The target is the type II toxin-antitoxin system mRNA interferase toxin (RelE/StbE family) from Epsilonproteobacteria.

Target sequence: MLDIAIHKTFTKDVKKAKLNPTNSAKLFMYISLLLNGEELPSQSKDHDLTGTYQDTREFHISGDLLVVYRIEENTLELLRLGTHSQLFK

Starting antibody Fv, numbered sequentially along each chain: VH: QVQLVQSGAEVKKPGASVKVSCKGSGYDFTDYYIHWVRQAPGQRLEWIGEIRPRSGRTKYNQKFKGRVTLTVDISASTAYMELSSLRSEDTAVYYCARLDEDSFIFIPLDIWGQGTLVTVSS VL: DVVMTQSPLSLPVTPGEPASISCRSSQSLVDRHGVIFLNWYLQKPGQSPQLLIYGASKRESGVPDRFSGSGSGTDFTLKISRVEAEDVGVYYCMQYFEYPLTFGQGTKVEIK

Co-folded model of the target and the binder:
């Protein structure tokens, strides 16, 4: 099982997002899968980010709500959470 | 205030090595990648590589493969670039610059060190 | 490697005159989210580069509003609405879409 690192930006993003119970449950489920080295469900649309995003990936909790993460040296790093406009504008 | 302060100018002979330091202050050193870029006289800026202080993970421009080593000393908030087998064409000003580890898509190389002149002459 | 090409390479200007600098990349710098991986830097005489514009069009904090960036895809422009004496130096575009990071040749802006 991977170690976990929660970045300051992720903590702030979660507070701002005020996730409903359904989205919270998906967040916990997907984090658990990643910690165990398992693939996420296809509906998460988990994929690498392009560009020099420093080897990061993203998955979707819902259509517009996504998480940015990185796996490095046996550690799952949670970087950002938010809508496309919040993260990429 | 945030700054990167580099070691002083160096004069080296061909075949020698040089190690340039870059000390960060005014911010959490482990929150930022350190990049190295050089500028030979009259030439464009050239990216050398990057290092992630938290892990020591590096990426290098293949042009410098085998001659450059990037390291960090987290306790001293200092990054180092070592370039070996120096040639006259390595004469340049060497810069360090930072990139926010958490702001991965917006502002690379926002703060630069003052530069270190490395002169390679026989 | 992504090739960055600037024009002009030399740009003499009269104070108060507008200036425009072009930068072209050998491939698109826009990702699937519409993020543009193009920055502009100014290197004043005797100084290190300083960030002016990031994401093609966003001004860095403290940069005067006479500086503006535009463009997408492969064609980018930096404009200075009214050049001042403090604006002299070499302007560089940089792409960070793909490793290695690459810079344009530079555009030397000087007072005439």
């Amino acid at each position: 099982m991977l170690d976990i690192a929660i970045h300051k930006t992720f903590t702030k993003d979660v507070k701002k997002a005020k996730l409903n119970p359904t989205n919270s449950a998906k967040l916990f489920m997907y984090i658990s899968l990643l910690l165990n080295g398992e693939e996420l469900p296809s509906q998460s649309k988990d994929h690498d980010l392009t560009g020099t995003y420093q080897d990061t990936r993203e998955f979707h909790i819902s259509g517009d709500l996504l998480v940015v993460y990185r796996i490095e040296e046996n550690t799952l790093e949670l970087l950002r959470l938010g809508t496309h406009s919040q993260l990429f504008k | 205030q945030v700054q990167l302060v580099q070691s002083g100018a160096e004069v080296k002979k061909p075949g020698a090595s040089v190690k340039v330091s870059c000390k960060g202050s005014g911010y959490d050193f482990t929150d930022y990648y350190i990049h190295w870029v050089r500028q030979a006289p009259g030439q464009r800026l050239e990216w050398i590589g990057e290092i992630r202080p938290r892990s020591g993970r590096t990426k290098y421009n293949q042009k410098f493969k085998g001659r450059v080593t990037l390291t960090v000393d987290i306790s001293a908030s200092t990054a180092y670039m070592e370039l070996s087998s120096l040639r006259s064409e390595d004469t340049a000003v060497y810069y360090c610059a930072r990139l926010d580890e958490d702001s991965f898509i917006f502002i690379p190389l926002d703060i630069w060190g003052q530069g270190t002149l490395v002169t390679v002459s026989s | 490697d992504v090739v960055m090409t600037q024009s002009p390479l030399s740009l003499p200007v009269t104070p108060g005159e507008p200036a425009s600098i072009s930068c072209r990349s050998s491939q698109s710098l826009v990702d699937r989210h519409g993020v543009i991986f193009l920055n502009w830097y100014l290197q004043k005489p005797g100084q290190s580069p300083q960030l002016l514009i990031y994401g093609a069009s966003k001004r860095e904090s403290g940069v005067p509003d006479r500086f503006s960036g535009s463009g997408s895809g492969t064609d980018f422009t930096l404009k200075i609405s009214r050049v001042e004496a403090e604006d002299v130096g070499v302007y560089y575009c940089m792409q960070y879409f793909e490793y290695p990071l690459t810079f344009g040749q530079g555009t030397k802006v000087e007072i005439k």

All structures and effects on binding here are computed, not measured.

## Candidate 1: VH I105E and VL K58D

The variant with VH I105E and VL K58D is predicted to bind less strongly than the starting design. VH I105, in CDR-H3, rests against target Y53 and F88, whereas glutamate finds no lasting partner. VL D58 trades a hydrogen bond to the backbone of target K89 for a salt bridge with that residue. The lost hydrophobic packing may outweigh the new charge pair. Neither mutation is kept.

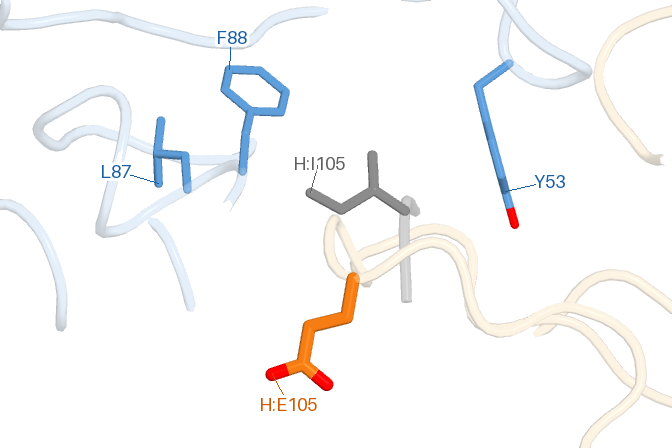
VH I105E near target Y53, L87 and F88, with the old side chain gray, the new one orange and target residues blue. Throughout, dashed lines are the polar contacts of just the one model drawn; some don't hold up in repeat predictions, and the text doesn't count them.

## Candidate 2: VH I107P and VL Y96M

Set against the starting design, the variant with VH I107P and VL Y96M is a stronger predicted binder. VH I107 has no stable contact, but proline lies against target Y53 and may also stiffen CDR-H3. VL M96 keeps the backbone hydrogen bond to target T52. Elsewhere, VH S55 reaches target E73 and VH D31 loses its salt bridge to target K8. Neither mutation can be credited alone, and both carry forward in the best design so far.

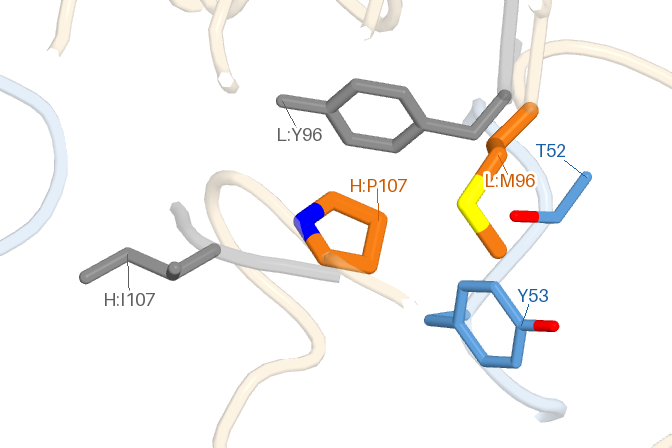
VL Y96M and VH I107P beside target T52 and Y53.

## Candidate 3: VH R52N and VH F106L

Together, VH R52N and VH F106L are expected to lower affinity sharply. VH R52, in CDR-H2, forms salt bridges with target E72 and E77 despite the nearby positive charge of target R70, while VH F106 leans on target K89. The variant cannot be placed reliably, so its contacts are unknown. A short, neutral asparagine cannot supply those salt bridges, which is a plausible cause. Both mutations are dropped.

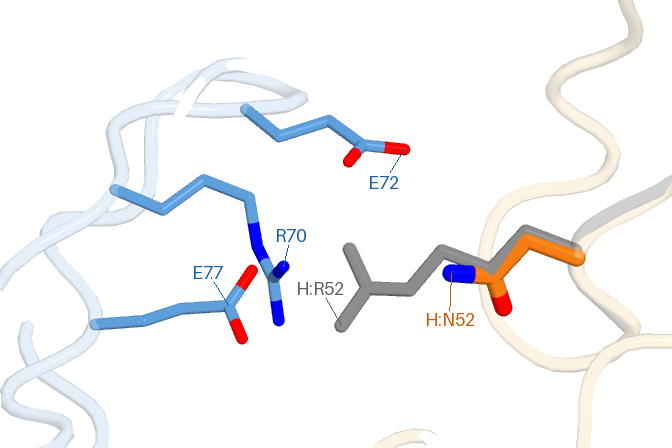
VH R52N near target R70, E72 and E77, with the variant laid onto the earlier design's pose.

## Candidate 4: VH R52Y and VH P107E

With VH R52Y and VH P107E, modelled binding is much weaker than for the best design so far, and no trustworthy pose emerges. Tyrosine offers bulk but no charge to pair with target E72 and E77. Glutamate replaces the proline ring that sits against target Y53. Either loss could matter, though both replacements of VH R52 fit a need for positive charge there. The mutations are discarded.

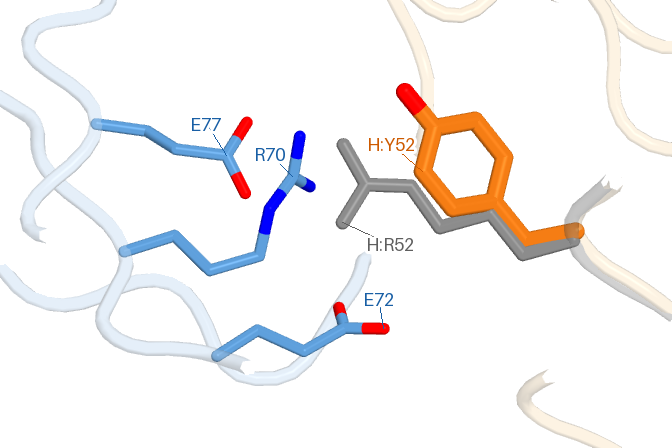
VH R52Y overlaid on the earlier design's pose, with target R70, E72 and E77.

## Candidate 5: VH E101Q and VH I105R

The variant with VH E101Q and VH I105R is a far weaker predicted binder than the best design so far. Glutamine removes a negative charge near target E77 but only grazes target H7 and R70. VH R105 still contacts target L87 and F88 and adds a hydrogen bond to the backbone of target Q86. These local changes do not explain the drop, although VH R52 also exchanges its salt bridge with target E77 for one with target D55. Neither mutation stays.

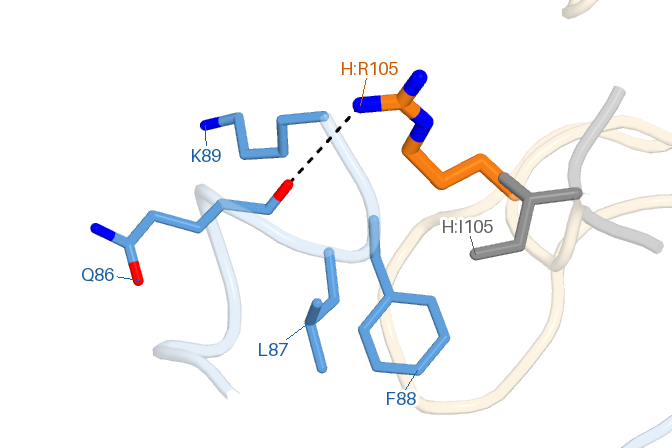
VH I105R with target Q86, L87, F88 and K89.

## Candidate 6: VL H33F and VL F97Q

VL H33F with VL F97Q is expected to reduce affinity greatly. VL H33, in CDR-L1, hydrogen-bonds to target E58 and H84 and nestles against target H84 and F88. VL F97 covers target G51 and pairs backbones with target T52. The variant's placement is uncertain, but phenylalanine lacks histidine's hydrogen-bonding nitrogens, and glutamine gives up an aromatic surface. Both losses may contribute, and the pair is dropped.

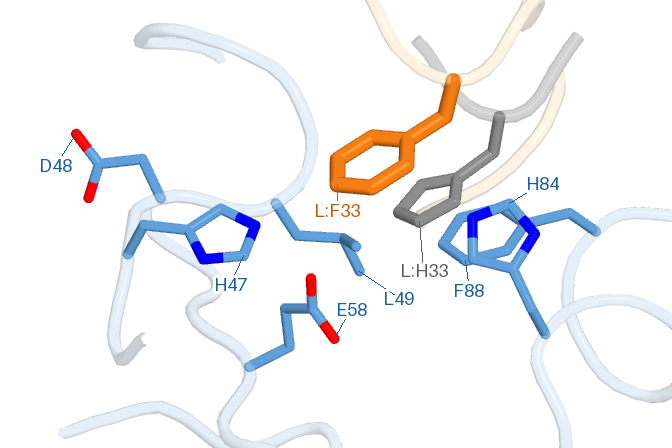
VL H33F among target H47, E58, H84 and F88.

## Candidate 7: VH E50D and VL V35K

The variant carrying VH E50D and VL V35K is computed to bind less strongly than the best design so far. VH position 50 only brushes target Q54 with either acid. VL V35 touches target F88, whereas lysine lies against target Y53 instead, and VL F97 loses its packing with target G51. A small nonpolar residue may suit this aromatic patch better than a long, charged one. Neither mutation is retained.

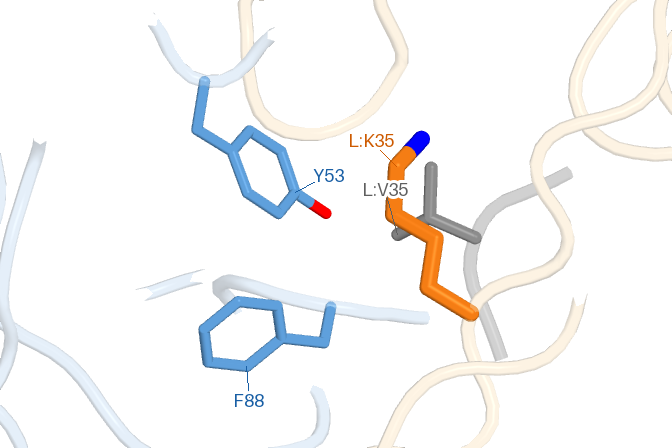
VL V35K with target Y53 and F88.

## Candidate 8: VH R57Y and VL F37G

Compared with the best design so far, the variant with VH R57Y and VL F37G is a much weaker predicted binder. VH R57 forms salt bridges with target D55 and E72, and VL F37 lies over target G51. No dependable pose is found for the variant. Tyrosine cannot keep the charge pairs and glycine has no side chain to pack, so two separate areas probably suffer. Both mutations are set aside.

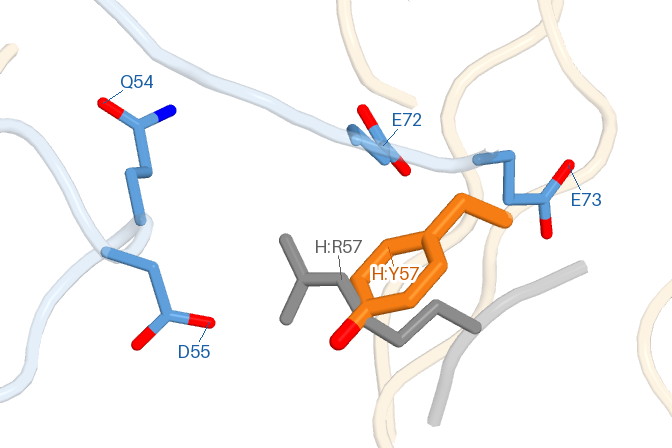
VH R57Y near target Q54, D55, E72 and E73.

## Candidate 9: VH Y33D and VL Y99H

VH Y33D and VL Y99H together are expected to lower affinity. VH Y33 rests on target Q54, while VL Y99 contacts target T52 and hydrogen-bonds to its backbone. Neither replacement holds a contact, and VH R52 loses its salt bridge to target E77. The shorter side chains seem unable to reach this target loop, and both tyrosines stay.

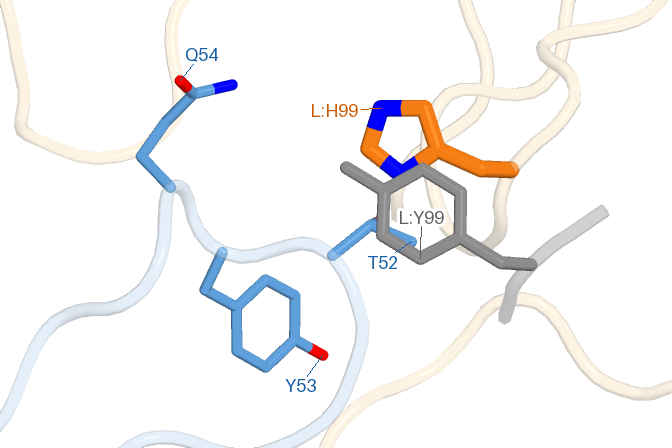
VL Y99H beside target T52, Y53 and Q54.

## Candidate 10: VH Y33H and VH L99R

With VH Y33H and VH L99R, predicted binding is weaker than for the best design so far. Histidine preserves the packing against target Q54. Arginine loses leucine's contact with target Y53 and only skims target T52 and Q54. This suggests a preference for nonpolar packing at VH position 99, though the histidine may also carry a cost. Neither mutation is kept.

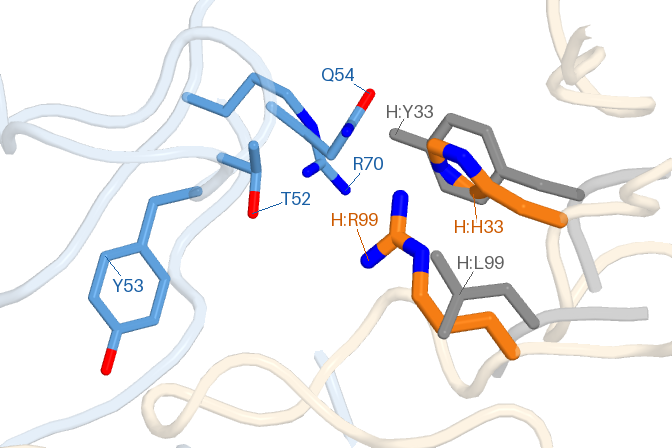
VH Y33H and VH L99R with target T52, Y53, Q54 and R70.

## Candidate 11: VH S103N and VH F106H

Set against the best design so far, the variant with VH S103N and VH F106H is a far stronger predicted binder. The contacts at these CDR-H3 positions do little to explain it. Asparagine lightly touches target Y53 and R80, where serine has no stable partner, and histidine gives up phenylalanine's contact with target K89.

The benefit may be indirect. In CDR-H2, VH R54 gains a hydrogen bond to target H7, VH R52 settles against target R70 and VH R57 against target D55, although some packing with target Q54, E72 and E73 disappears. Both mutations join the best design so far, their separate contributions unknown.

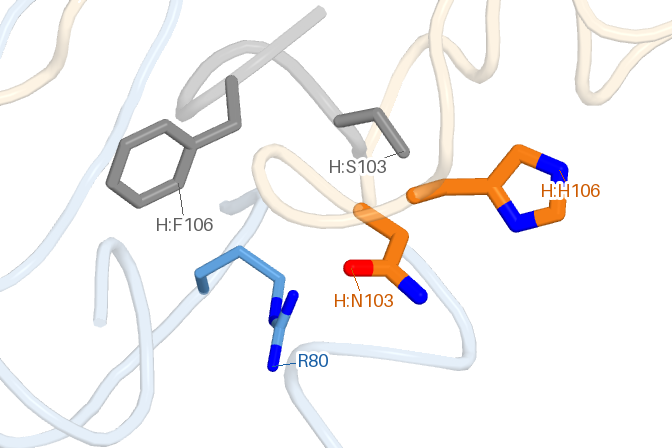
VH F106H and VH S103N near target R80, with the old binder laid onto the new pose.

## Candidate 12: VH R54V and VL Y99L

VH R54V with VL Y99L is expected to reduce affinity. Valine loses the hydrogen bond to target H7. Leucine loses tyrosine's packing and hydrogen bond with target T52 and scarcely reaches target Q54. Both sites appear to need reach and a polar tip, which these aliphatic residues lack. The pair is dropped.

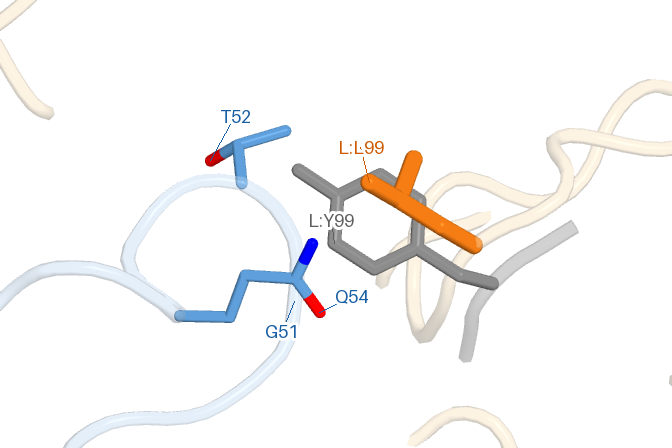
VL Y99L with target G51, T52 and Q54.

## Candidate 13: VH L99G and VH I105V

The variant with VH L99G and VH I105V is modelled as binding much less strongly than the best design so far. Glycine loses the contact with target Y53, as do VH Y33 and the backbone of VH D100. Valine still meets target F88 but no longer target K89. New contacts from VL F37 and VL K58 apparently cannot make up for trimming CDR-H3, and neither mutation carries forward.

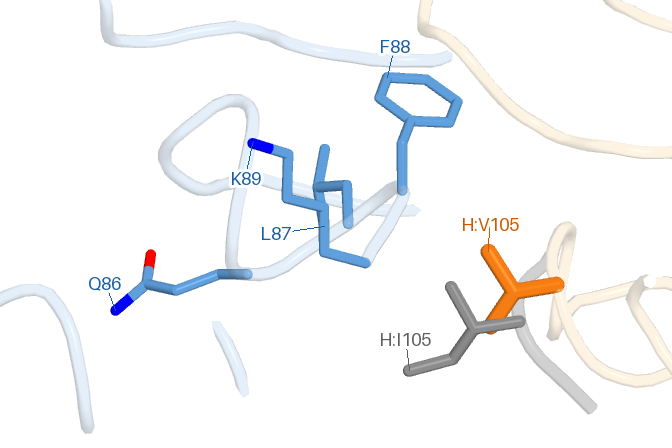
VH I105V near target Q86, L87, F88 and K89.

## Candidate 14: VH R57D and VH L99Y

The variant with VH R57D and VH L99Y is a far weaker predicted binder than the best design so far. Aspartate replaces arginine's salt bridge to target D55 with a negative charge near target D55 and E72, where repulsion is likely. VH Y99 loses leucine's packing with target Y53 and only grazes target T52, so extra bulk seems no substitute for fit. Both mutations are discarded.

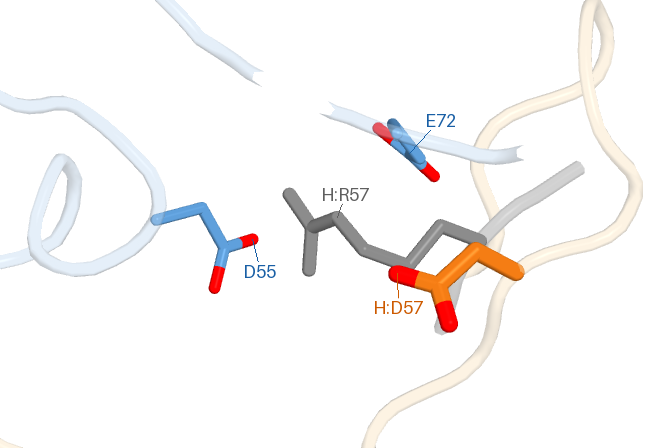
VH R57D beside target D55 and E72.

## Candidate 15: VL D31L and VL R32H

VL D31L and VL R32H, neighbors in CDR-L1, are expected to lower affinity substantially. Leucine keeps the contact with target T50 and adds target L49, while histidine preserves the hydrogen bond and packing with target H47. These contacts do not account for the drop. The pose shifts, however, and the cost may lie in VH, where Y33, R52 and R54 lose contacts with target Y53, R70 and H7, respectively. Neither mutation is kept.

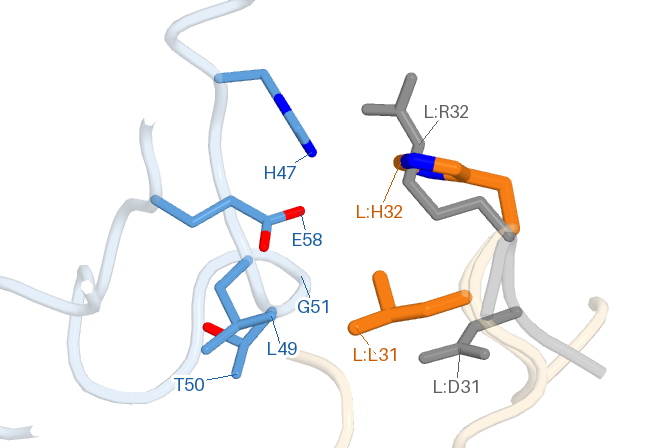
VL R32H and VL D31L with target H47, L49, T50, G51 and E58.

## The best design

Candidate 11 is the best overall, with far stronger predicted binding than the start and a confidently modelled interface. It carries VH S103N, VH F106H, VH I107P and VL Y96M.

Final sequence: VH: QVQLVQSGAEVKKPGASVKVSCKGSGYDFTDYYIHWVRQAPGQRLEWIGEIRPRSGRTKYNQKFKGRVTLTVDISASTAYMELSSLRSEDTAVYYCARLDEDNFIHPPLDIWGQGTLVTVSS VL: DVVMTQSPLSLPVTPGEPASISCRSSQSLVDRHGVIFLNWYLQKPGQSPQLLIYGASKRESGVPDRFSGSGSGTDFTLKISRVEAEDVGVYYCMQMFEYPLTFGQGTKVEIK

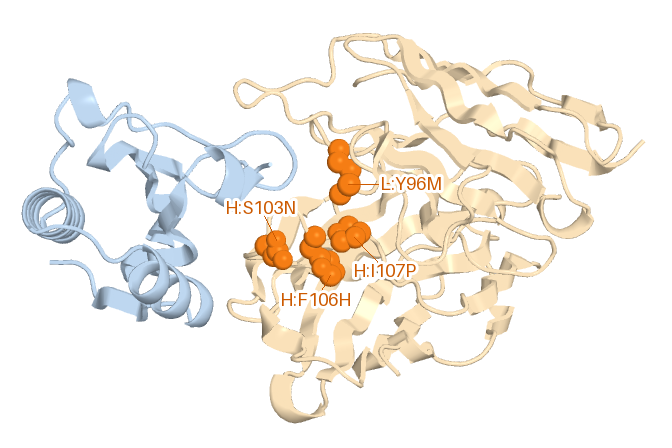
The final complex, with the target pale blue, the binder pale orange and side chains that differ from the start as orange spheres.

## What the target wants

Because all mutations come in pairs, preferences at single positions are inferences. The predictions favor arginines in CDR-H2: VH R52 and R57 for the acidic target residues D55, E72 and E77, and VH R54 for target H7. They also favor nonpolar packing from CDR-H3, with VH L99 on target Y53 and VH I105 on target F88. VH F104, never mutated, contacts both rings as well as target L49, V68 and R80.

Along the target loop from T50 to Q54, the favored design keeps aromatic VH Y33 and VL F37, F97 and Y99, while VL H33 offers hydrogen bonds to target E58 and H84.

The predictions disfavor neutralizing or reversing the CDR-H2 charges, shortening the contacting tyrosines, and making VH L99 or I105 smaller or charged. They favor keeping those anchors and adjusting their surroundings, with VH P107 alongside VL M96, and VH N103 alongside VH H106.